The target is a four helix bundle protein from a Saprospiraceae bacterium.

Target sequence: MTLESVNENPVLRHTFEFALLVDAYTAHLYELRRYDLARQLFRSGTSIGANVFEAQHPESRQDFVHKMKIAAKEAAETNFWLLICQHRPGYPPCDHLIAKLDEINRLLSAIISSSKKAKPD

Starting nanobody, numbered sequentially along the chain: QVQLVESGGGLVQAGDSLRLSCAASGRTSDIWLLGWFRQAPGKERERVASILPNGDYTDYADSVKGRFTISRDNAKRTLYLQMNTLKPEDTAVYYCAASDWSFKTYWGQGTQVTVSS

All structures and binding changes here are computed predictions, not measurements.

## Mutant 1: D59Y

Problem: The binder's D59, in CDR2, forms a salt bridge with target R13 and a hydrogen bond with H14, close to the like-charged E103. Is predicted binding tighter or looser after D59Y?

Solution: Much looser, and the model cannot place the binder reliably. Tyrosine removes the charge that pairs with R13 and probably crowds the site. The starting design remains the parent, the best design so far.

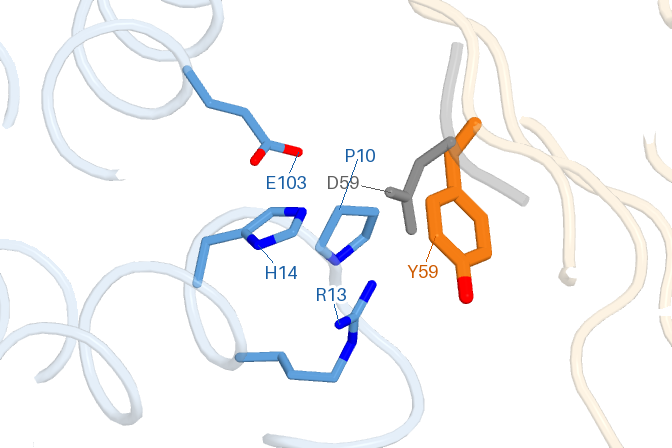
D59Y near target R13, H14 and E103, with the old side chain gray, the new one orange and target residues blue. Throughout, dashed lines are the polar contacts of just the one model drawn; the discussion ignores those that don't recur across predictions.

## Mutant 2: T28H and Y57L

Problem: The binder's T28, in CDR1, has no consistent target contact. Its Y57, in CDR2, rests against target P10 and L107 and hydrogen-bonds to H14 and E103. Would T28H with Y57L help or hurt the predicted interaction?

Solution: Hurt, badly, leaving no dependable pose. Leucine lacks tyrosine's ring and hydroxyl, making it the likelier cause, though the edits are not separated.

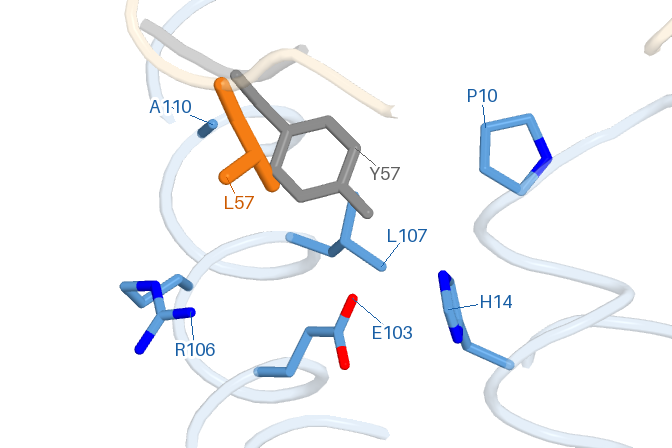
Y57L near target P10, H14, E103 and L107.

## Mutant 3: Y57R

Problem: Binder Y57 combines nonpolar contacts at target P10 and L107 with hydrogen bonds to H14 and E103. What does Y57R do to modelled binding?

Solution: It severely impairs it, and the pose becomes uncertain. Arginine could in principle pair with E103, but like leucine it lacks the aromatic ring this patch seems to need.

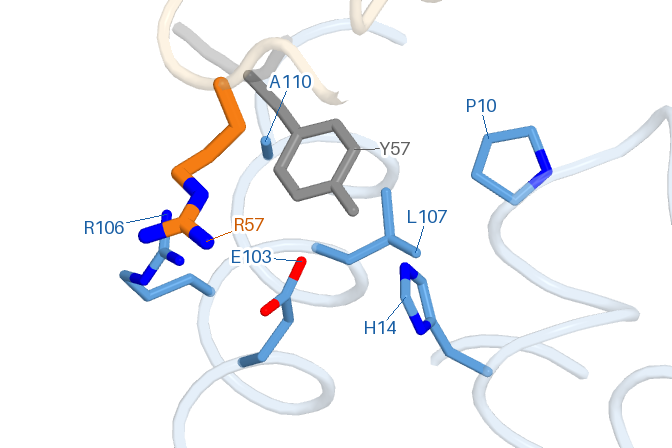
Y57R overlaid on the parent's pose, near target H14, E103, R106 and L107.

## Mutant 4: F103H

Problem: The binder's F103, in CDR3, nestles among target N9, L12, A55, Q56 and F64. Is the binder predicted to bind better with F103H?

Solution: No, far worse, with no convincing complex. Histidine is smaller and more polar, probably a poor match for a pocket lined by leucine, alanine and phenylalanine.

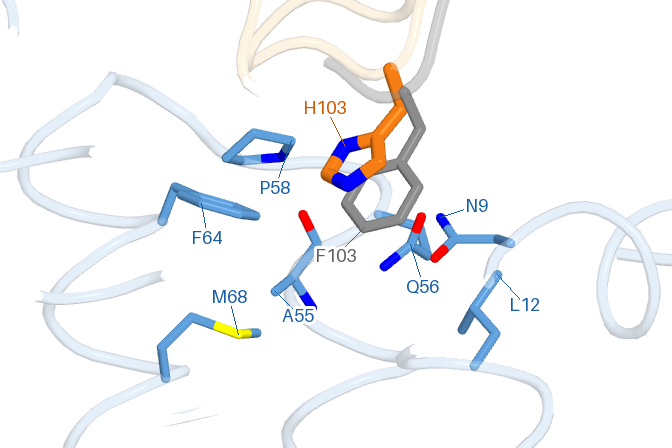
F103H among target L12, A55, Q56 and F64.

## Mutant 5: W32T and D59F

Problem: Binder W32, in CDR1, covers target N9, V11, F64 and I111, while binder D59 pairs with target R13. Should we expect tighter or looser binding after W32T and D59F?

Solution: Much looser, and the binder's placement is unresolved. Threonine gives up a broad nonpolar surface, while phenylalanine removes the salt bridge, as tyrosine did. Either edit could be enough.

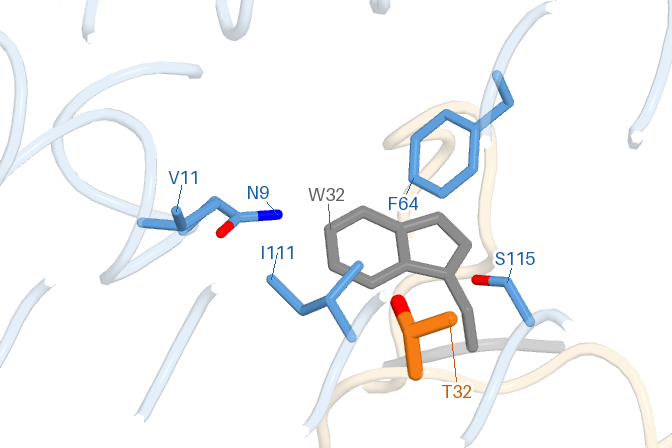
W32T near target N9, V11, F64 and I111.

## Mutant 6: R27H

Problem: The binder's R27, in CDR1, only grazes target D121. Would R27H help or hurt in the model?

Solution: Neither, really. The histidine makes no lasting contact, suggesting that this position contributes little. Binder D59 also loses its hydrogen bond to target H14 without apparent cost. The parent stays.

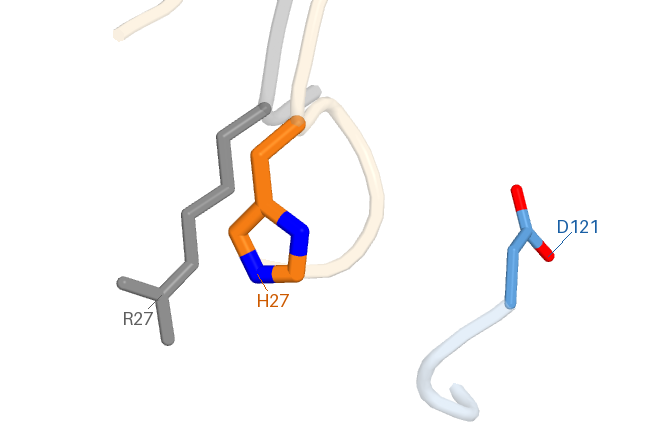
R27H near target D121.

## Mutant 7: S29E and P53I

Problem: Binder S29, in CDR1, brushes target R61, A118, K119 and P120. Binder P53, in CDR2, brushes target S114. What do S29E and P53I do to predicted binding?

Solution: They leave it about unchanged. E29 hydrogen-bonds through its backbone to target R61, which needs no particular side chain, and I53 still only skims S114. Nearby contacts reshuffle, but both positions seem peripheral. Neither edit is kept.

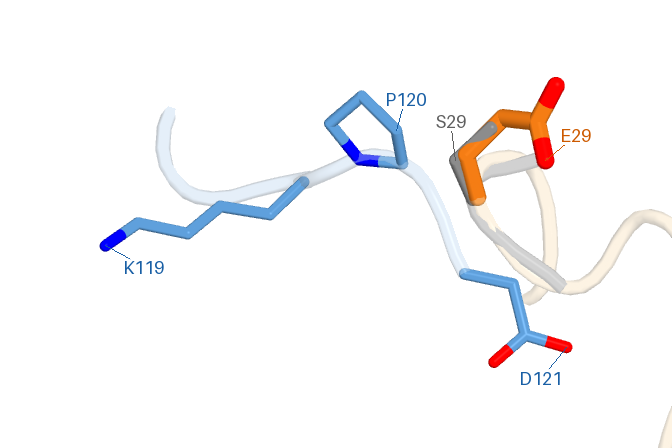
S29E near target K119, P120 and D121.

## Mutant 8: W101M

Problem: The binder's W101, in CDR3, lies against target R61 and F64. Does the model favor binding with W101M?

Solution: No, it is about the same. Methionine keeps both contacts and reaches target S115, so a long, flexible side chain can apparently replace the ring. The parent keeps W101.

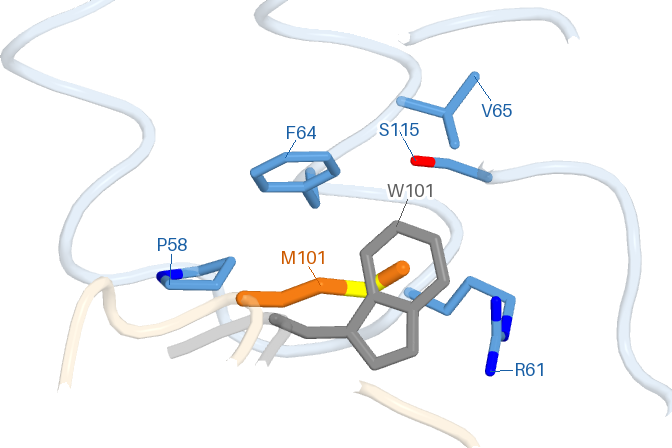
W101M near target R61, F64 and S115.

## Mutant 9: S102R

Problem: Binder S102, in CDR3, makes only glancing contact with target Q56 and P58. Is computed binding tighter or looser after S102R?

Solution: Tighter. Arginine meets the same residues just as lightly, so the contacts do not explain the gain. This mutant becomes the parent.

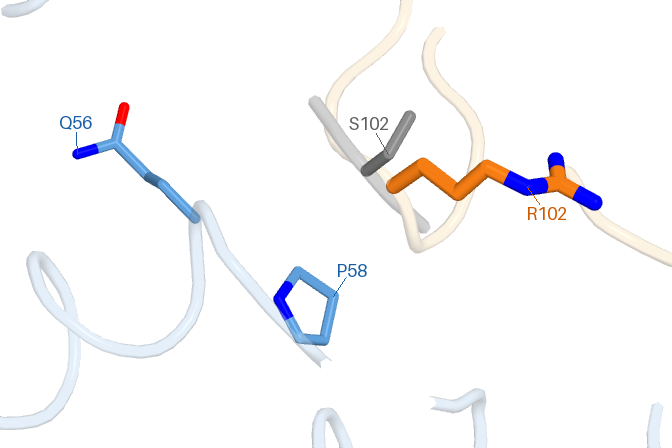
S102R beside target Q56 and P58.

## Mutant 10: W101H

Problem: In the new parent, binder W101 spans target P58, S60, R61 and F64. Would W101H be expected to help or hurt the interaction?

Solution: Neither, really. Histidine gives up P58 and S60, keeps R61 and F64, and hydrogen-bonds to S115. As with methionine, holding R61 and F64 while reaching S115 may make up for the smaller size. The edit is dropped.

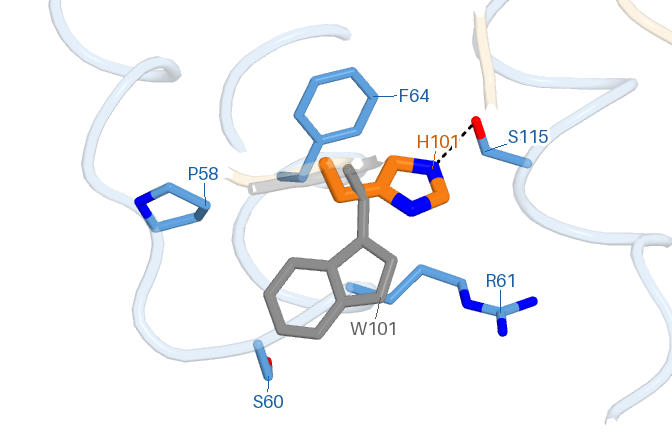
W101H near target P58, R61, F64 and S115.

## Mutant 11: D59E

Problem: Binder D59 still pairs with target R13 and sits near target E103. How does D59E affect predicted binding?

Solution: It leaves it essentially unchanged. Glutamate preserves the salt bridge and hydrogen-bonds to target H14. Set against the aromatic replacements, this suggests that negative charge matters more than exact length. D59 stays.

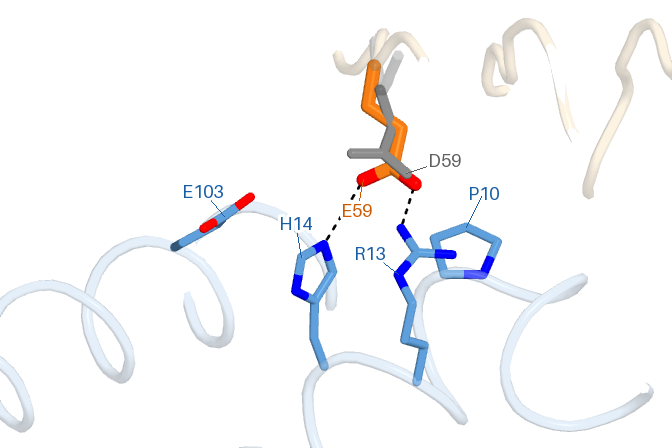
D59E near target R13, H14 and E103.

## Mutant 12: S99T and F103W

Problem: In CDR3, binder S99 has no stable target contact, while binder F103 now sits against target L12, A55, Q56, F64 and M68. Is binding predicted to be better with S99T and F103W?

Solution: Yes, better. W103 keeps those contacts, adds target N9 and P58, and hydrogen-bonds to the backbone of A55. T99 stays off the target. Fuller packing is a tempting explanation, but this mutant cannot apportion credit. Both edits enter the parent.

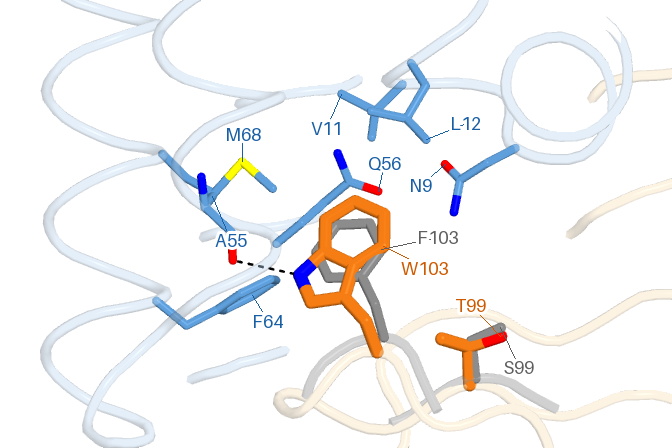
F103W and S99T, with target N9, L12, A55, F64 and M68.

## Mutant 13: S29D

Problem: Binder S29 now hydrogen-bonds through its backbone to target R61. Does the model expect tighter or looser binding after S29D?

Solution: Neither, really. Aspartate loses that bond and merely brushes target R61 and A118. As with glutamate, an acid here seems to offer nothing, and S29 stays.

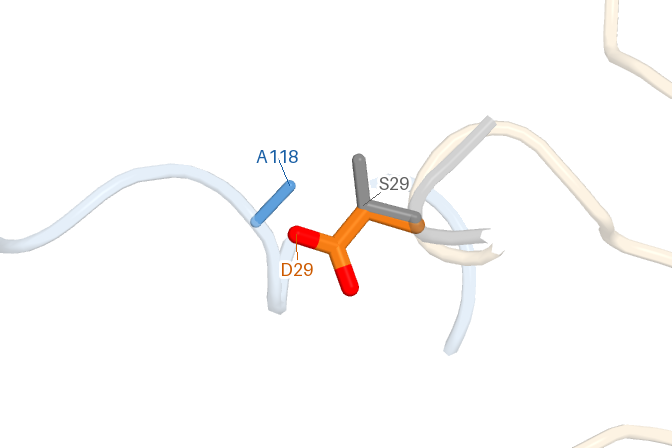
S29D near target A118.

## Mutant 14: T105N

Problem: The binder's T105, in CDR3, makes no persistent contact with the target. Would T105N help or hurt modelled binding?

Solution: Neither. Asparagine also stays clear of the target, which probably explains why this polar swap matters so little. The parent is unchanged.

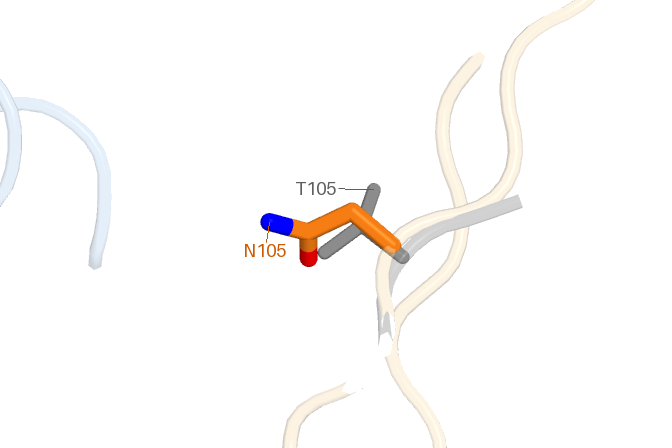
T105N, with no target residue close enough to draw.

## Mutant 15: S29T and L52K

Problem: Binder S29 has its backbone bond to target R61, and binder L52, in CDR2, leans on target L107, A110 and I111. What do S29T and L52K do to computed binding?

Solution: They impair it greatly, and no trustworthy pose emerges. Lysine is the likelier cause, since it brings charge to a nonpolar patch and position 29 has tolerated other edits. It is not tested alone, however.

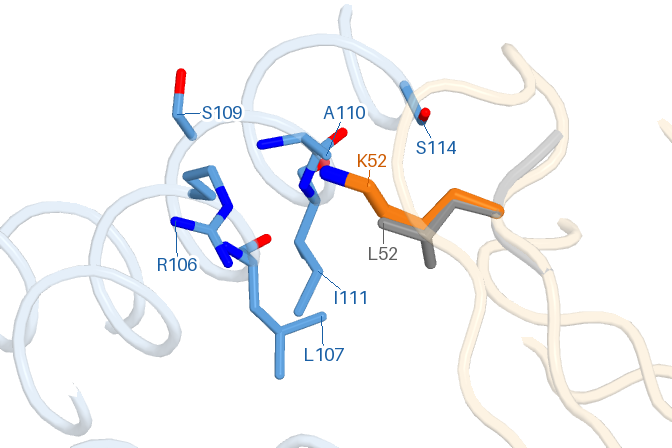
L52K overlaid on the parent's pose, near target L107, A110 and I111.

## Mutant 16: S50G and W101S

Problem: Binder S50, in CDR2, touches target P10, and binder W101 covers target P58, S60, R61 and F64. Is the binder expected to bind better with S50G and W101S?

Solution: No, far worse. G50 loses P10, S101 retains only R61 and F64, and binder W103 slips off target P58. Serine may be too small where methionine and histidine suffice, but the glycine could equally be responsible.

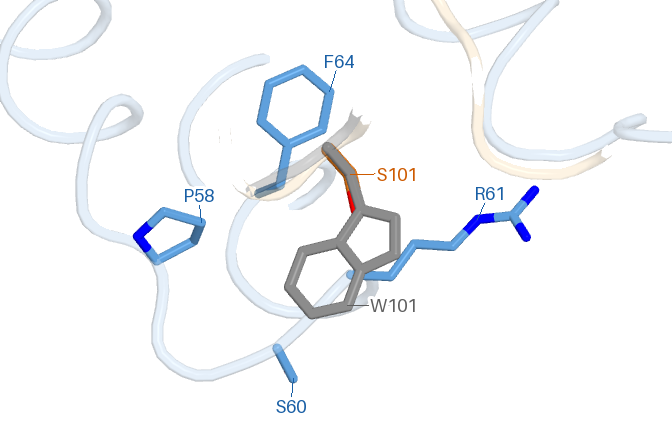
W101S near target P58, S60, R61 and F64.

## Mutant 17: L33A

Problem: The binder's L33, in CDR1, presses against target P10. Is predicted binding tighter or looser after L33A?

Solution: Much looser. Alanine no longer reaches P10, binder D59 loses its contact there too, and the binder's framework R47 lets go of target N7 and E8. Leucine's bulk probably seats this whole part of the interface.

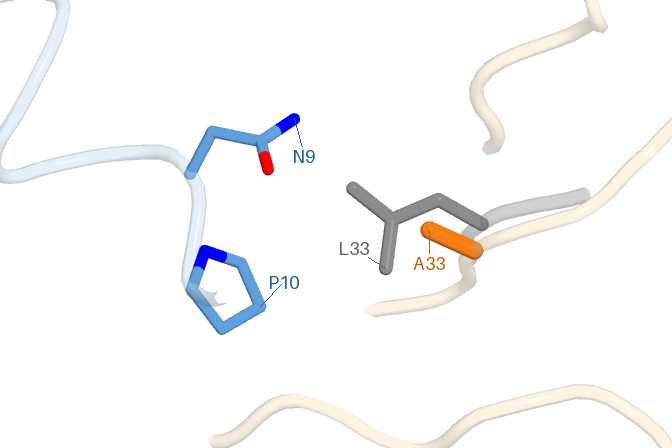
L33A beside target N9 and P10.

## Mutant 18: W103F

Problem: Binder W103 fills the pocket around target L12, F64 and M68, reaches N9 and P58, and bonds to the A55 backbone. With T99 retained, would W103F help or hurt the predicted interaction?

Solution: Neither, really. Phenylalanine loses N9, P58 and the hydrogen bond but holds the pocket's core. A large hydrophobic ring seems sufficient, so the earlier gain cannot be assigned to tryptophan alone. W103 stays in the parent.

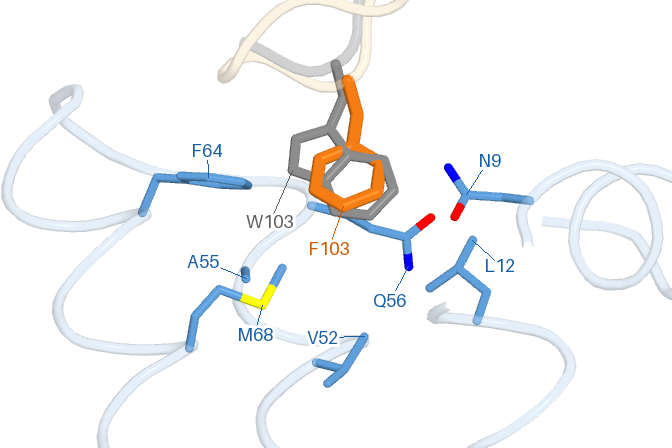
W103F among target L12, A55, F64 and M68.

## Mutant 19: L52I

Problem: Binder L52 sits on the nonpolar patch of target L107, A110 and I111. What does L52I do to modelled binding?

Solution: It enhances it, and the edit is kept. Isoleucine touches the same residues, while binder Y57 gains contact with target R106 and binder W103 loses target P58. The different branching may fit the helix better, though the contacts do not settle this.

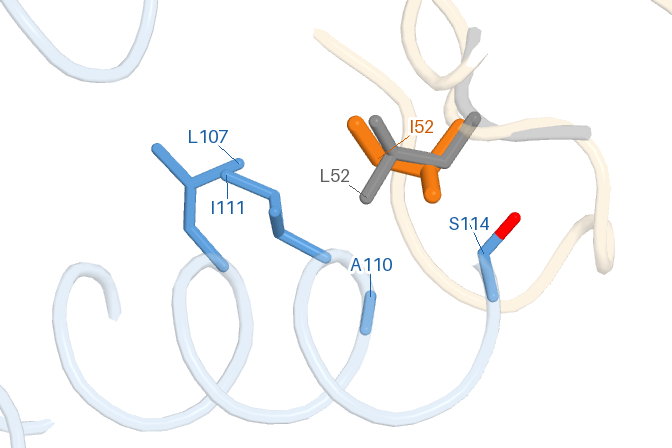
L52I against target L107, A110 and I111.

## What the predictions favor

The best design carries L52I, S99T, S102R and F103W, and is predicted to bind far better than the starting nanobody.

Final sequence: QVQLVESGGGLVQAGDSLRLSCAASGRTSDIWLLGWFRQAPGKERERVASIIPNGDYTDYADSVKGRFTISRDNAKRTLYLQMNTLKPEDTAVYYCAATDWRWKTYWGQGTQVTVSS

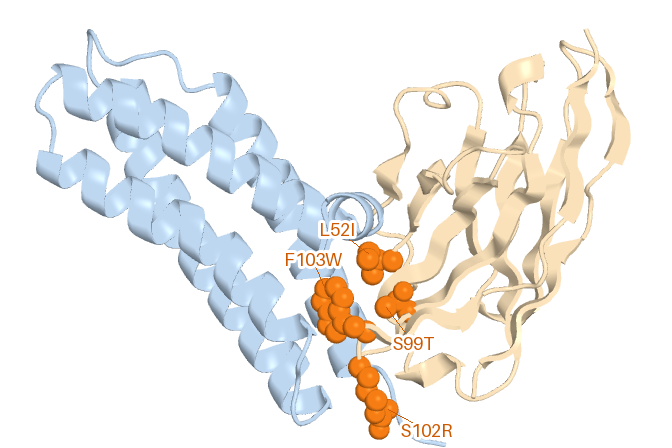
The final complex, with the target pale blue, the binder pale orange and the changed side chains as orange spheres.

The predictions favor hydrophobic side chains on the target's nonpolar patches: phenylalanine or tryptophan at binder position 103 for the pocket around L12 and F64, isoleucine at 52 for L107, A110 and I111, and leucine at 33 for P10. Binder W32 also covers target V11, F64 and I111, though it is never edited alone.

On the polar side, they favor tyrosine at binder position 57, bonding to target H14 and E103, and either acid at 59 for target R13. Binder position 101 accepts tryptophan, methionine or histidine against target R61 and F64. Arginine is preferred to serine at 102 for unclear reasons, while 27, 29, 53 and 105 look permissive.

The modelled results argue against histidine at binder position 103, arginine at 57, alanine at 33 and losing the charge at 59. Evidence from paired edits also counsels against lysine at 52, leucine at 57 and shrinking 50 and 101 together.